# Designing a minibinder for the phosphocarrier protein HPr

The target is the phosphocarrier protein HPr from the Terrabacteria group.

Target sequence: MKETTVMVNNKVGLHARPASLFVQAAAKYSSNIQVSCKDPDTKELREANAKSILGVLTLGVFQGMDITIKADGEDEAQAVEVLAELVKNNFGED

Starting binder sequence: MSEEEREERRKKFLKRIRAITREYREVEREEGLDVNVEEAYEEFKREIEKNYPEYREEYIEDMKEIFFEIMNQ

Predicted structure:
């Protein structure tokens, strides 16, 4: 298993097209991939399957929040690296 | 807790459900996803139950109505 934590800096957060791009990228890997965040007010953990657009949208990640990406499988290292880089590059919108 | 406070809590929760569902519908349409609405609702319900502490079992029918209304447009 591999994991990393990155901050979401794009204006809309992990929503709309950024969320779709994230899910599409995750779907390319065979690993089981979970994405999590903490509610900024209550600190409660939310977690979803990174390959589920509905799960990702339900997380409610906006600009400035940290997300943790966990991958477990044959391509876990590549999955974490690529997804984290996608977030760091503001989902290719630069 | 008063009836008014209970109703306000319910309205806030359902407003959030409507917002999430509308966003999902928009993404589904833009991406051309072939969605089975009943399967999607069951996943949606599981995610809400798991991640939203304000969820109440008594909201189930209202949640379902909103989800299917939006997804079947």
């Amino acid at each position: 298993m591999k994991e990393t934590t990155v901050m979401v800096n794009n204006k809309v957060g992990l929503h709309a097209r950024p969320a779709s791009l994230f899910v599409q990228a995750a779907a390319k890997y065979s690993s089981n991939i979970q994405v999590s965040c903490k509610d900024p007010d209550t600190k409660e953990l939310r977690e979803a399957n990174a390959k589920s657009i509905l799960g990702v949208l339900t997380l409610g990640v906006f600009q400035g929040m940290d997300i943790t990406i966990k991958a477990d499988g044959e391509d876990e290292a590549q999955a974490v690296e690529v997804l984290a880089e996608l977030v760091k590059n503001n989902f290719g919108e630069d | 807790m008063s009836e008014e406070e209970r109703e306000e809590r319910r309205k806030k929760f359902l407003k959030r459900i409507r917002a999430i569902t509308r966003e999902y519908r928009e993404v589904e349409r833009e991406e051309g996803l072939d969605v089975n609405v009943e399967e999607a609702y069951e996943e949606f319900k599981r995610e809400i139950e798991k991640n939203y502490p304000e969820y109440r079992e008594e909201y189930i029918e209202d949640m379902k109505e909103i989800f299917f209304e939006i997804m079947n447009q």

All structures and binding effects described here are computed predictions, and none has been measured.

## The binder's helices and the target's hydrophobic patch

Does the binder gain or lose affinity with the substitutions E23V and Y24W?

Prediction: It loses a great deal of predicted affinity. In the starting binder's first helix, Glu23 hydrogen-bonds to target His15 and the backbone of target Ala16, while Tyr24 rests on a hydrophobic patch formed by target Ile53, Leu54 and Leu57. Valine cannot make those hydrogen bonds, and tryptophan may be too bulky. This candidate cannot be placed reliably on the target, so its contacts are unknown.

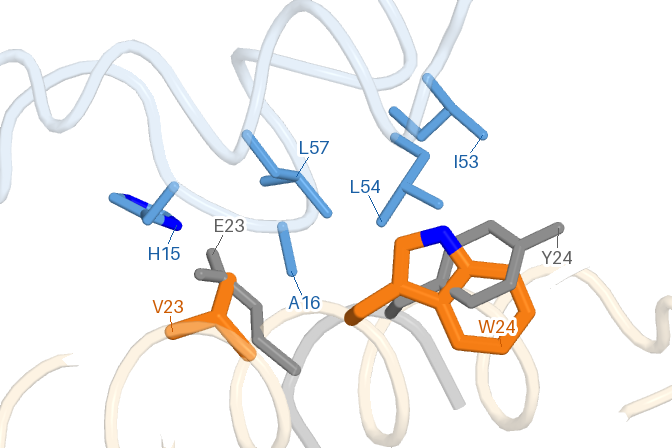
E23V and Y24W beside target His15, Ala16, Ile53, Leu54 and Leu57, with old side chains gray, new ones orange and target residues blue. The close-ups each come from a single predicted structure, whose polar contacts are dashed; the text follows the consensus of the predictions, so the two can differ.

Do I20E and I48R make this a weaker binder?

Prediction: Yes, it is expected to be much weaker. Binder Ile20 and Ile48, on the first and second helices, only graze target Thr58. Glu20 still does, Arg48 makes no lasting contact, and binder Glu47 and Tyr52 stop resting against that threonine. Putting charges in place of two hydrophobic side chains may disturb the binder's own packing.

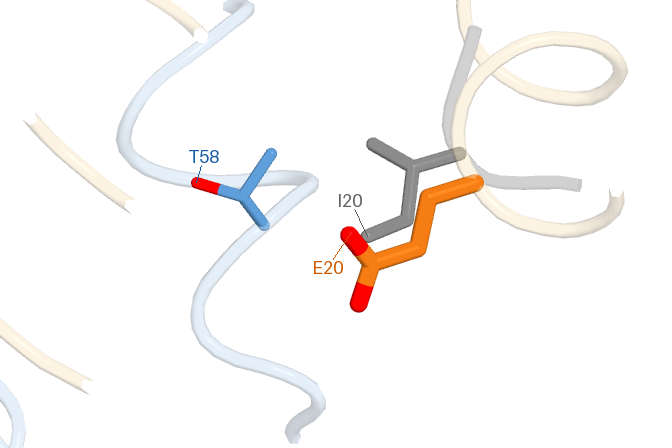
I20E beside target Thr58.

Is binding impaired by Y24V?

Prediction: Yes, modelled binding is severely impaired. Binder Val24 still reaches target Leu54 and Leu57 but loses the tyrosine's contact with target Ile53. As the only substitution here, it suggests that this position needs a side chain large enough to span the patch.

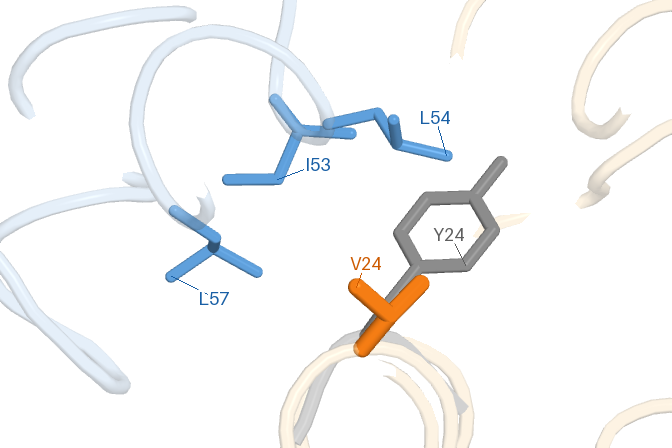
Y24V beside target Ile53, Leu54 and Leu57.

Would ordering V27I give me a better binder than I have now?

Prediction: Yes, a better binder is predicted. Val27, on the binder's first helix, touches target Ala16 and Ile53. Isoleucine keeps both contacts and extends to target Leu57, so its extra carbon probably fills hydrophobic space, outweighing some lost packing at binder Glu31 and Glu43. V27I is carried forward in the best design so far.

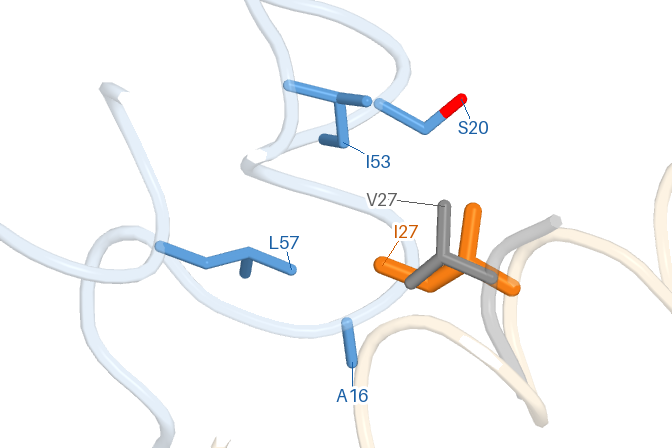
V27I beside target Ala16, Ser20, Ile53 and Leu57.

Are E23L and K50Y likely to make the binder stickier toward the target?

Prediction: No, it is expected to be far less sticky. Binder Leu23 still touches target His15 but gives up the hydrogen bonds to target His15 and Ala16, along with the contact with Leu57. On the second helix, Tyr50 lies against target Glu47 and hydrogen-bonds to it, replacing the lysine's bond to its backbone. Losing binder Glu23 is a plausible cause, though the substitutions are not tested separately.

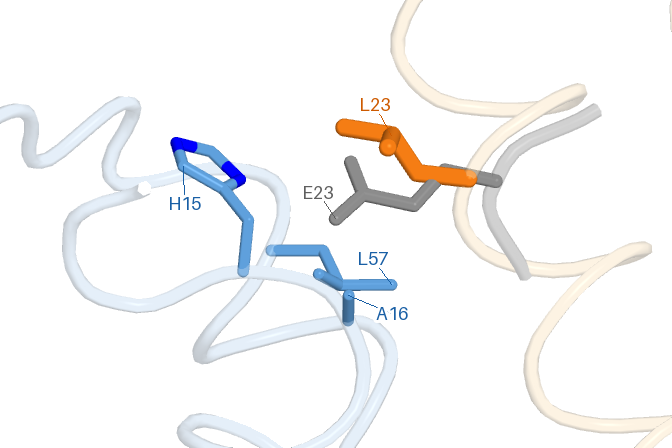
E23L beside target His15, Ala16 and Leu57.

Do A40Y and E47K reduce how well the binder holds onto the target?

Prediction: Yes, the computed hold is greatly reduced. On the binder's second helix, Tyr40 meets target Leu54 more fully than alanine does, and Lys47 adds that leucine to its position's contacts with target Gly55 and Thr58. However, hydrogen bonds to target Ala16, Ser52 and Glu47 disappear elsewhere. The larger side chains may push the binder out of alignment.

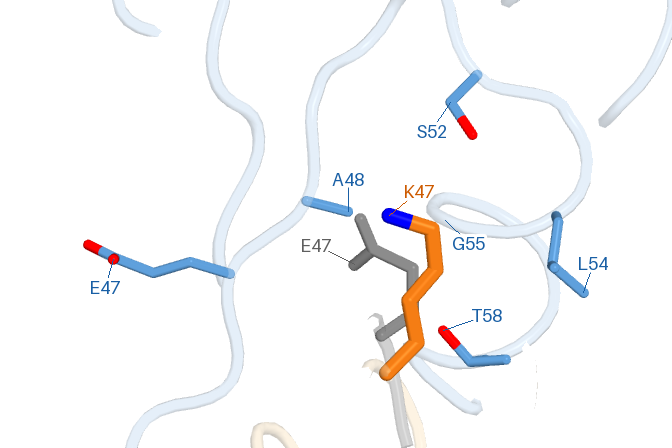
The binder's E47K beside target Glu47, Ser52, Leu54, Gly55 and Thr58.

## The binder's loop and positions away from the contact surface

Does the P53L candidate gain or lose affinity compared with the best design so far?

Prediction: Neither; predicted affinity is conserved. Pro53, in the binder's loop, only brushes target Glu44, and leucine makes fuller contact. A hydrophobic side chain probably gains little against a charged surface residue. The proline stays.

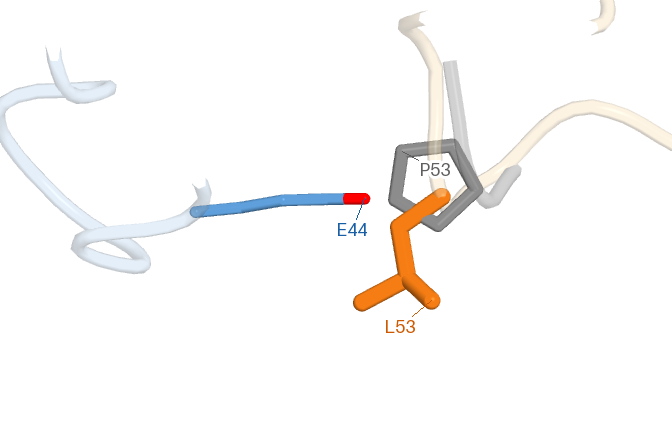
P53L beside target Glu44.

Could you tell me whether T21S and I60E weaken the binder?

Prediction: They are in fact predicted to strengthen it. Neither binder position, 21 on the first helix or 60 on the third, has a lasting target contact before or after. Elsewhere, binder Glu31 gains a hydrogen bond to target Gln24, and binder Glu43 and Tyr52 settle against target Leu54 and Arg46, respectively. The effect appears indirect, and the contacts do not reveal which substitution is responsible. Both join V27I in the best design so far.

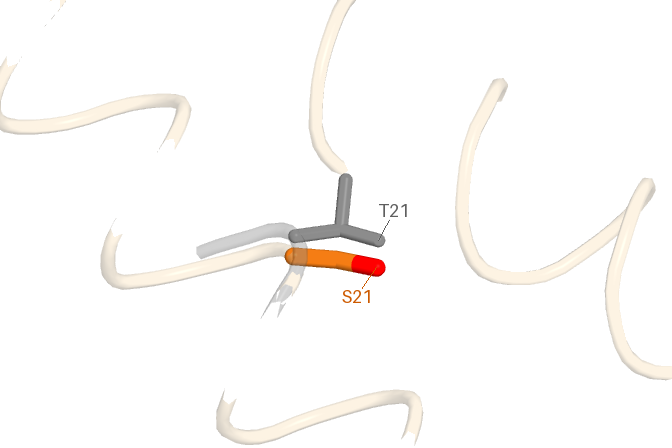
T21S, with no target residue near enough to be drawn.

## The hydrophobic patch and its polar rim

Is binding impaired by I27M and A40V?

Prediction: Yes, computed binding is badly impaired. Binder Met27 keeps only target Ile53, losing the isoleucine's contacts with target Ala16 and Leu57, while binder Val40 makes closer contact with target Leu54. Flexible methionine may fill the space less well than branched isoleucine, although enlarging position 40 could also contribute.

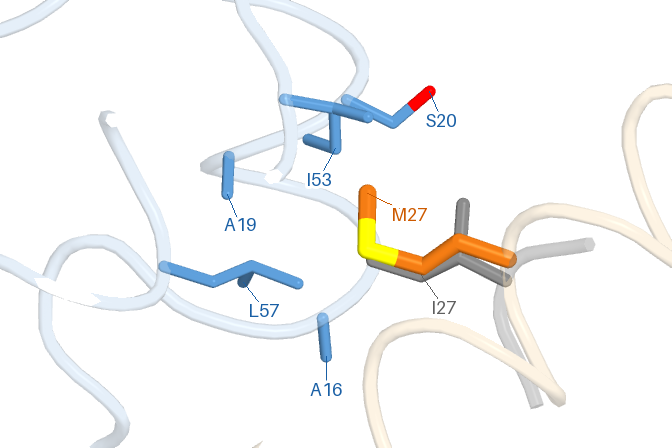
I27M beside target Ala16, Ala19, Ser20, Ile53 and Leu57.

Would ordering A40I with F44Y give me a better binder?

Prediction: No, a worse binder is expected. Binder Ile40, like the alanine, only skims target Leu54. Tyr44, also on the second helix, keeps the phenylalanine's contact with that leucine and adds target Thr58, while binder Tyr52 leaves target Arg46. Burying a hydroxyl may carry a cost, but the contacts give no clear explanation.

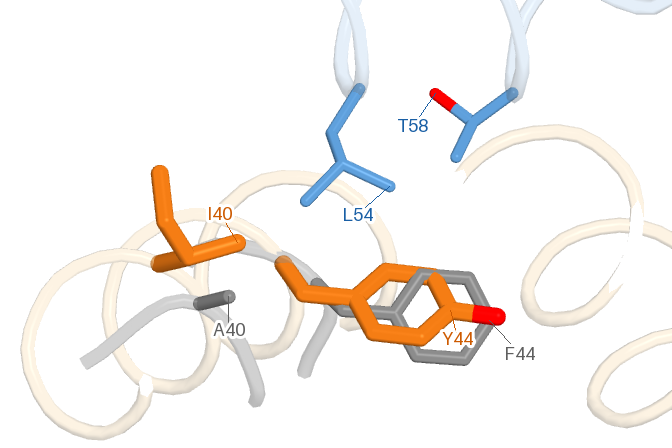
F44Y and A40I beside target Leu54 and Thr58.

Are E31D and Y52S likely to make the binder stickier?

Prediction: No, predicted stickiness is about the same. On the binder's first helix, the shorter Asp31 keeps the hydrogen bond to target Ser20 but loses the one to Gln24. In the loop, Ser52 gives up the tyrosine's packing against target Arg46 and Thr58 and its bond to the Thr58 backbone. Binder Arg16 takes over that bond and moves away from target Arg46, which may compensate. Neither substitution is kept.

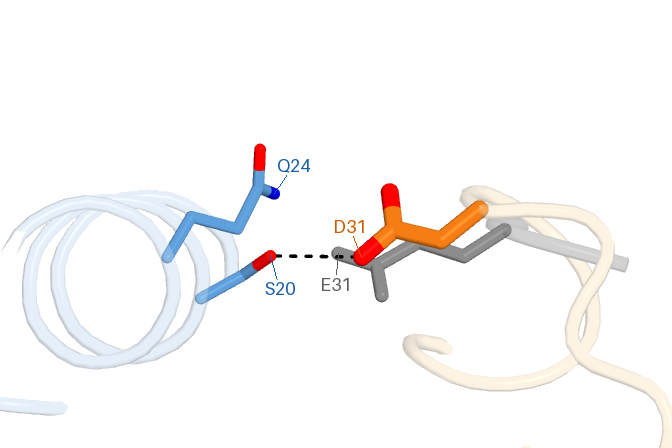
E31D beside target Ser20 and Gln24.

May I ask whether E31L and K50R reduce the binder's hold?

Prediction: No, the modelled hold is essentially unaffected. Binder Leu31 trades hydrogen bonds to target Ser20 and Gln24 for packing against Gln24. Binder Arg50 retains the bond to the backbone of target Glu47 and adds packing and a salt bridge with that residue. The effects may cancel, or both may be small. The best design so far is unchanged.

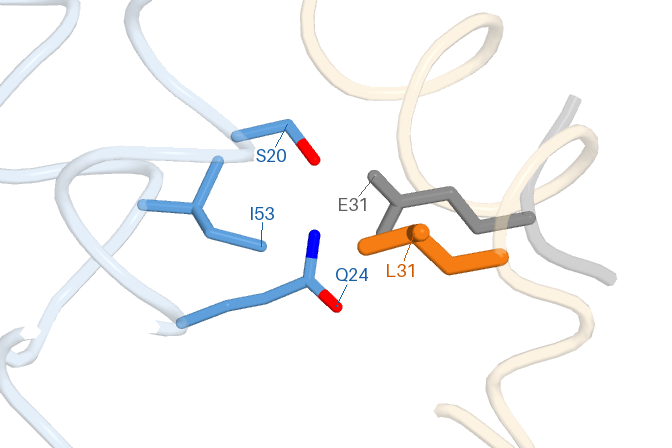
E31L beside target Ser20, Gln24 and Ile53.

Does a candidate with E23R and Y24A gain or lose affinity?

Prediction: Its computed affinity falls sharply. No dependable bound arrangement emerges, so any explanation rests on the old contacts. Arginine reverses the charge facing target His15 and cannot accept a hydrogen bond from the target's Ala16 backbone, while alanine is probably too small to cover target Ile53, Leu54 and Leu57.

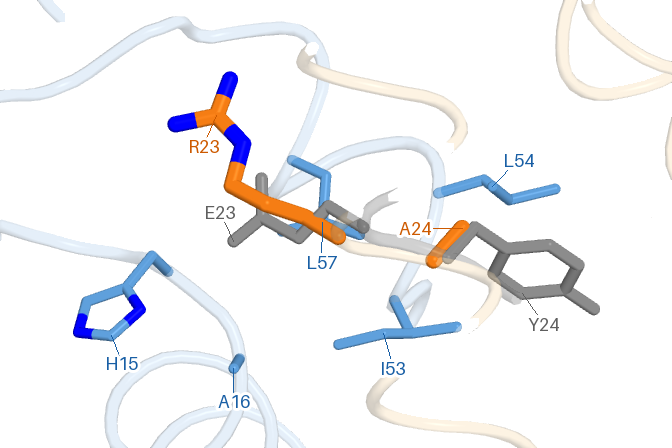
E23R and Y24A beside target His15, Ala16, Ile53, Leu54 and Leu57.

Do R16E and I48S make this a weaker binder?

Prediction: Yes, it is predicted to be weaker. Arg16, on the binder's first helix, sits near the like charge of target Arg46. Glutamate removes that repulsion but finds no stable partner. Binder Ser48, like the isoleucine, only grazes target Thr58, and binder Pro53 slips from target Glu44. Lost hydrophobic support within the binder at position 48 may outweigh any electrostatic relief.

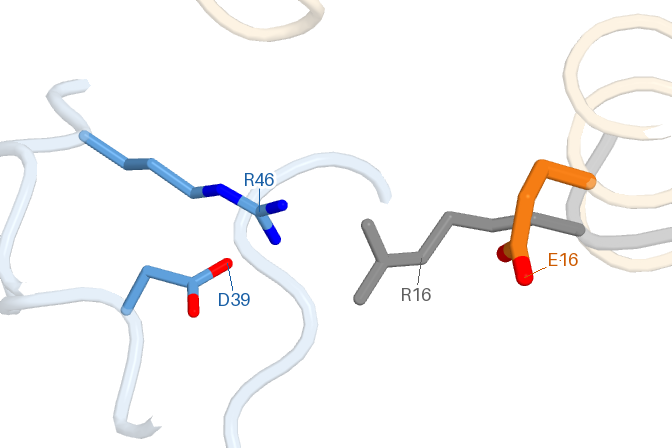
R16E beside target Asp39 and Arg46.

Is binding impaired by Y24F and E31L?

Prediction: No, modelled binding is preserved. Binder Phe24 covers target Ile53, Leu54 and Leu57 just as tyrosine does, suggesting that the ring matters more than the hydroxyl. Binder Leu31 again gives up the hydrogen bonds to target Ser20 and Gln24, with no evident net cost. Neither substitution is carried forward.

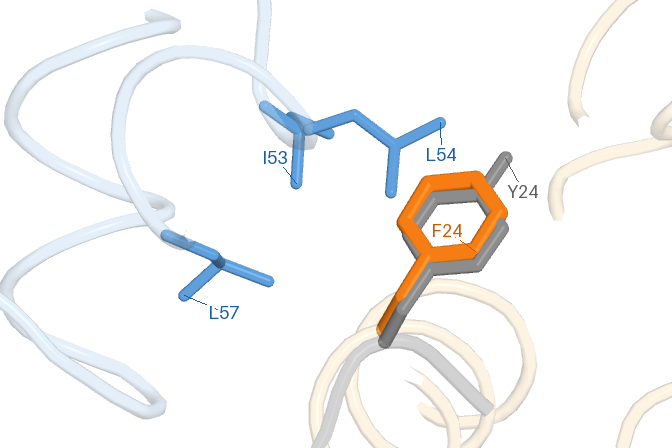
Y24F beside target Ile53, Leu54 and Leu57.

## The surface around target Thr58 and His15

Would ordering I20R with P53A improve on the binder I have now?

Prediction: No, a far worse binder is expected. Binder Ile20 lies lightly against target Leu57 and Thr58, whereas Arg20 reaches to target His15. Binder Glu23 and Tyr52 lose their hydrogen bonds to the target's backbone, and Ala53 has less contact with target Glu44 than proline does. Together with the I20E candidate, this suggests that position 20 tolerates neither charge, though neither is tested alone.

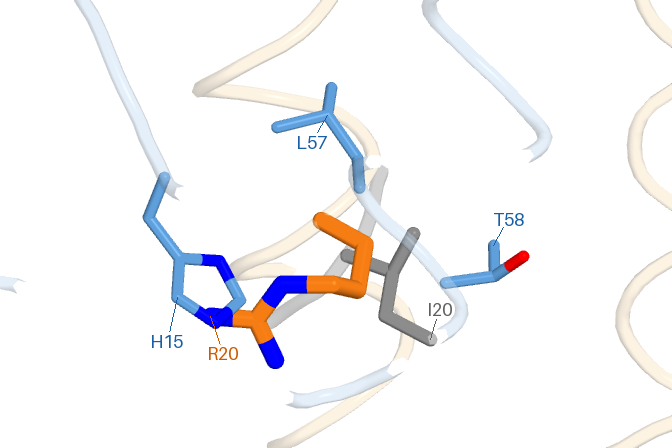
I20R beside target His15, Leu57 and Thr58.

Are Y24R and N51E likely to make the binder stickier?

Prediction: No, it is predicted to be much less sticky. Its placement on the target is too uncertain to assign contacts. Binder Arg24 would bring a charge to the hydrophobic patch. Asn51, on the binder's second helix, normally lies against target Arg46 and hydrogen-bonds to the backbone of target Glu47, whose charge might repel a glutamate.

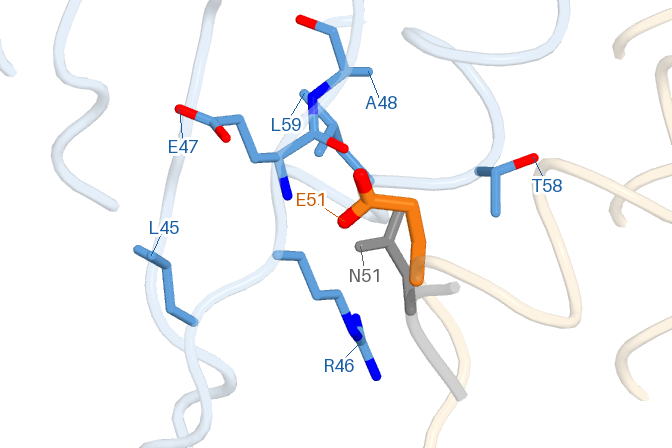
N51E, laid onto the earlier design's pose, beside target Arg46, Glu47 and Thr58.

Do K11R and E47I reduce how well the binder holds on?

Prediction: No, the computed hold becomes firmer. Binder Ile47 keeps the glutamate's contacts with target Gly55 and Thr58 and adds target Leu54. Binder Lys50 exchanges its bond to the backbone of target Glu47 for a salt bridge. Position 11, on the binder's first helix, has no lasting target contact either way. A better hydrophobic match at position 47 is the likelier explanation, although it is not isolated. Both substitutions enter the best design so far.

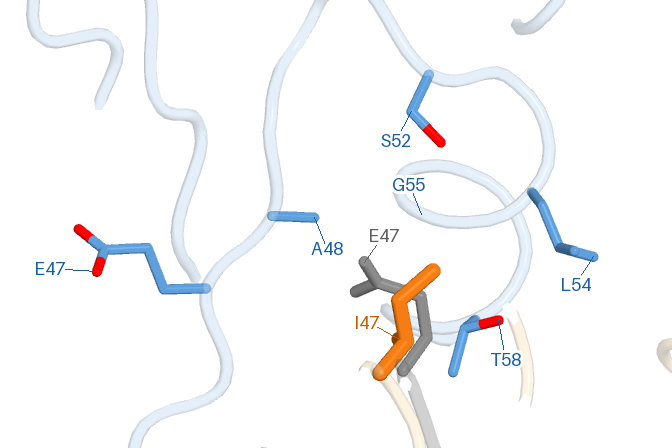
The binder's E47I beside target Glu47, Ser52, Leu54, Gly55 and Thr58.

Is affinity gained or lost with E23D and E43R?

Prediction: Much of the predicted affinity is lost. Binder Asp23 keeps the hydrogen bond to target His15 and the contact with Leu57, but no longer lies against the histidine or reaches the target's Ala16 backbone. On the second helix, Arg43 loses the glutamate's hydrogen bond to target Ser52 and only skims target Leu54. Either loss could matter, and neither substitution is kept.

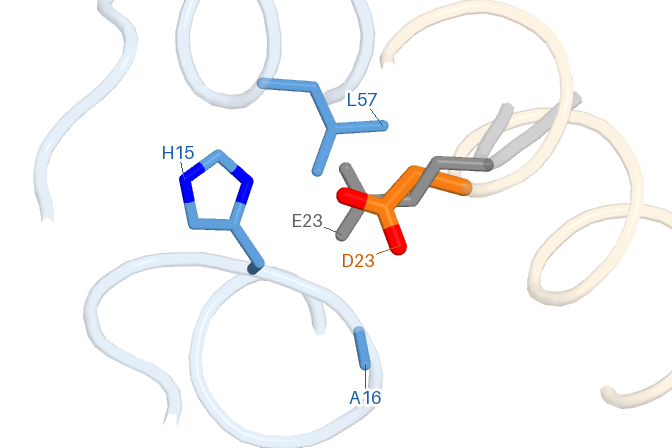
E23D beside target His15, Ala16 and Leu57.

## The whole interface

The best design overall carries K11R, T21S, V27I, E47I and I60E, and is predicted to bind far better than the starting design.

Final binder sequence: MSEEEREERRRKFLKRIRAISREYREIEREEGLDVNVEEAYEEFKRIIEKNYPEYREEYEEDMKEIFFEIMNQ

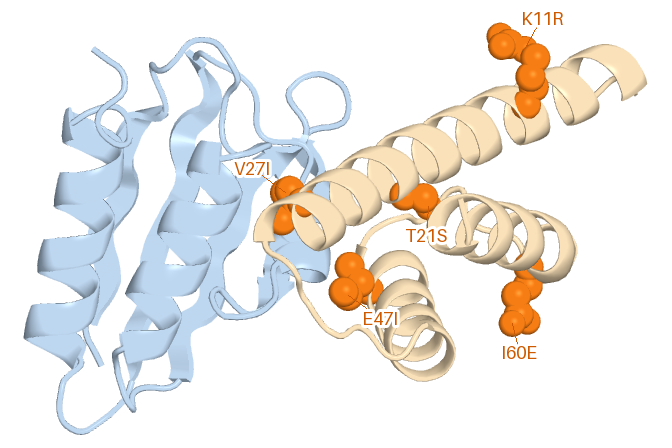
The whole final complex, with the target pale blue, the binder pale orange and side chains that differ from the start as orange spheres.

What does this target want from a binder?

The predictions favor close hydrophobic coverage of target Ile53, Leu54 and Leu57, extending to Gly55 and Thr58. On the binder, that means tyrosine or phenylalanine at 24 and isoleucine at 27, the two positions where single substitutions show an effect. Paired substitutions also support phenylalanine at 44 and isoleucine at 47.

Around that patch, they favor keeping binder Glu23, which reaches both target His15 and the Ala16 backbone, and binder Glu43 and Asn51, which hydrogen-bond to target Ser52 and the Glu47 backbone. These residues are only ever replaced alongside another, so their individual importance is inferred. Binder positions 31, 52 and 53 appear more tolerant, and position 50 accepts lysine or arginine.

The predictions argue against small or charged residues at binder position 24, charged or polar replacements for Ile20 and Ile48, and side chains larger than alanine at 40. Added contact alone is not enough: the favored designs extend hydrophobic packing while preserving the hydrogen bonds to target His15, Ala16 and Ser52.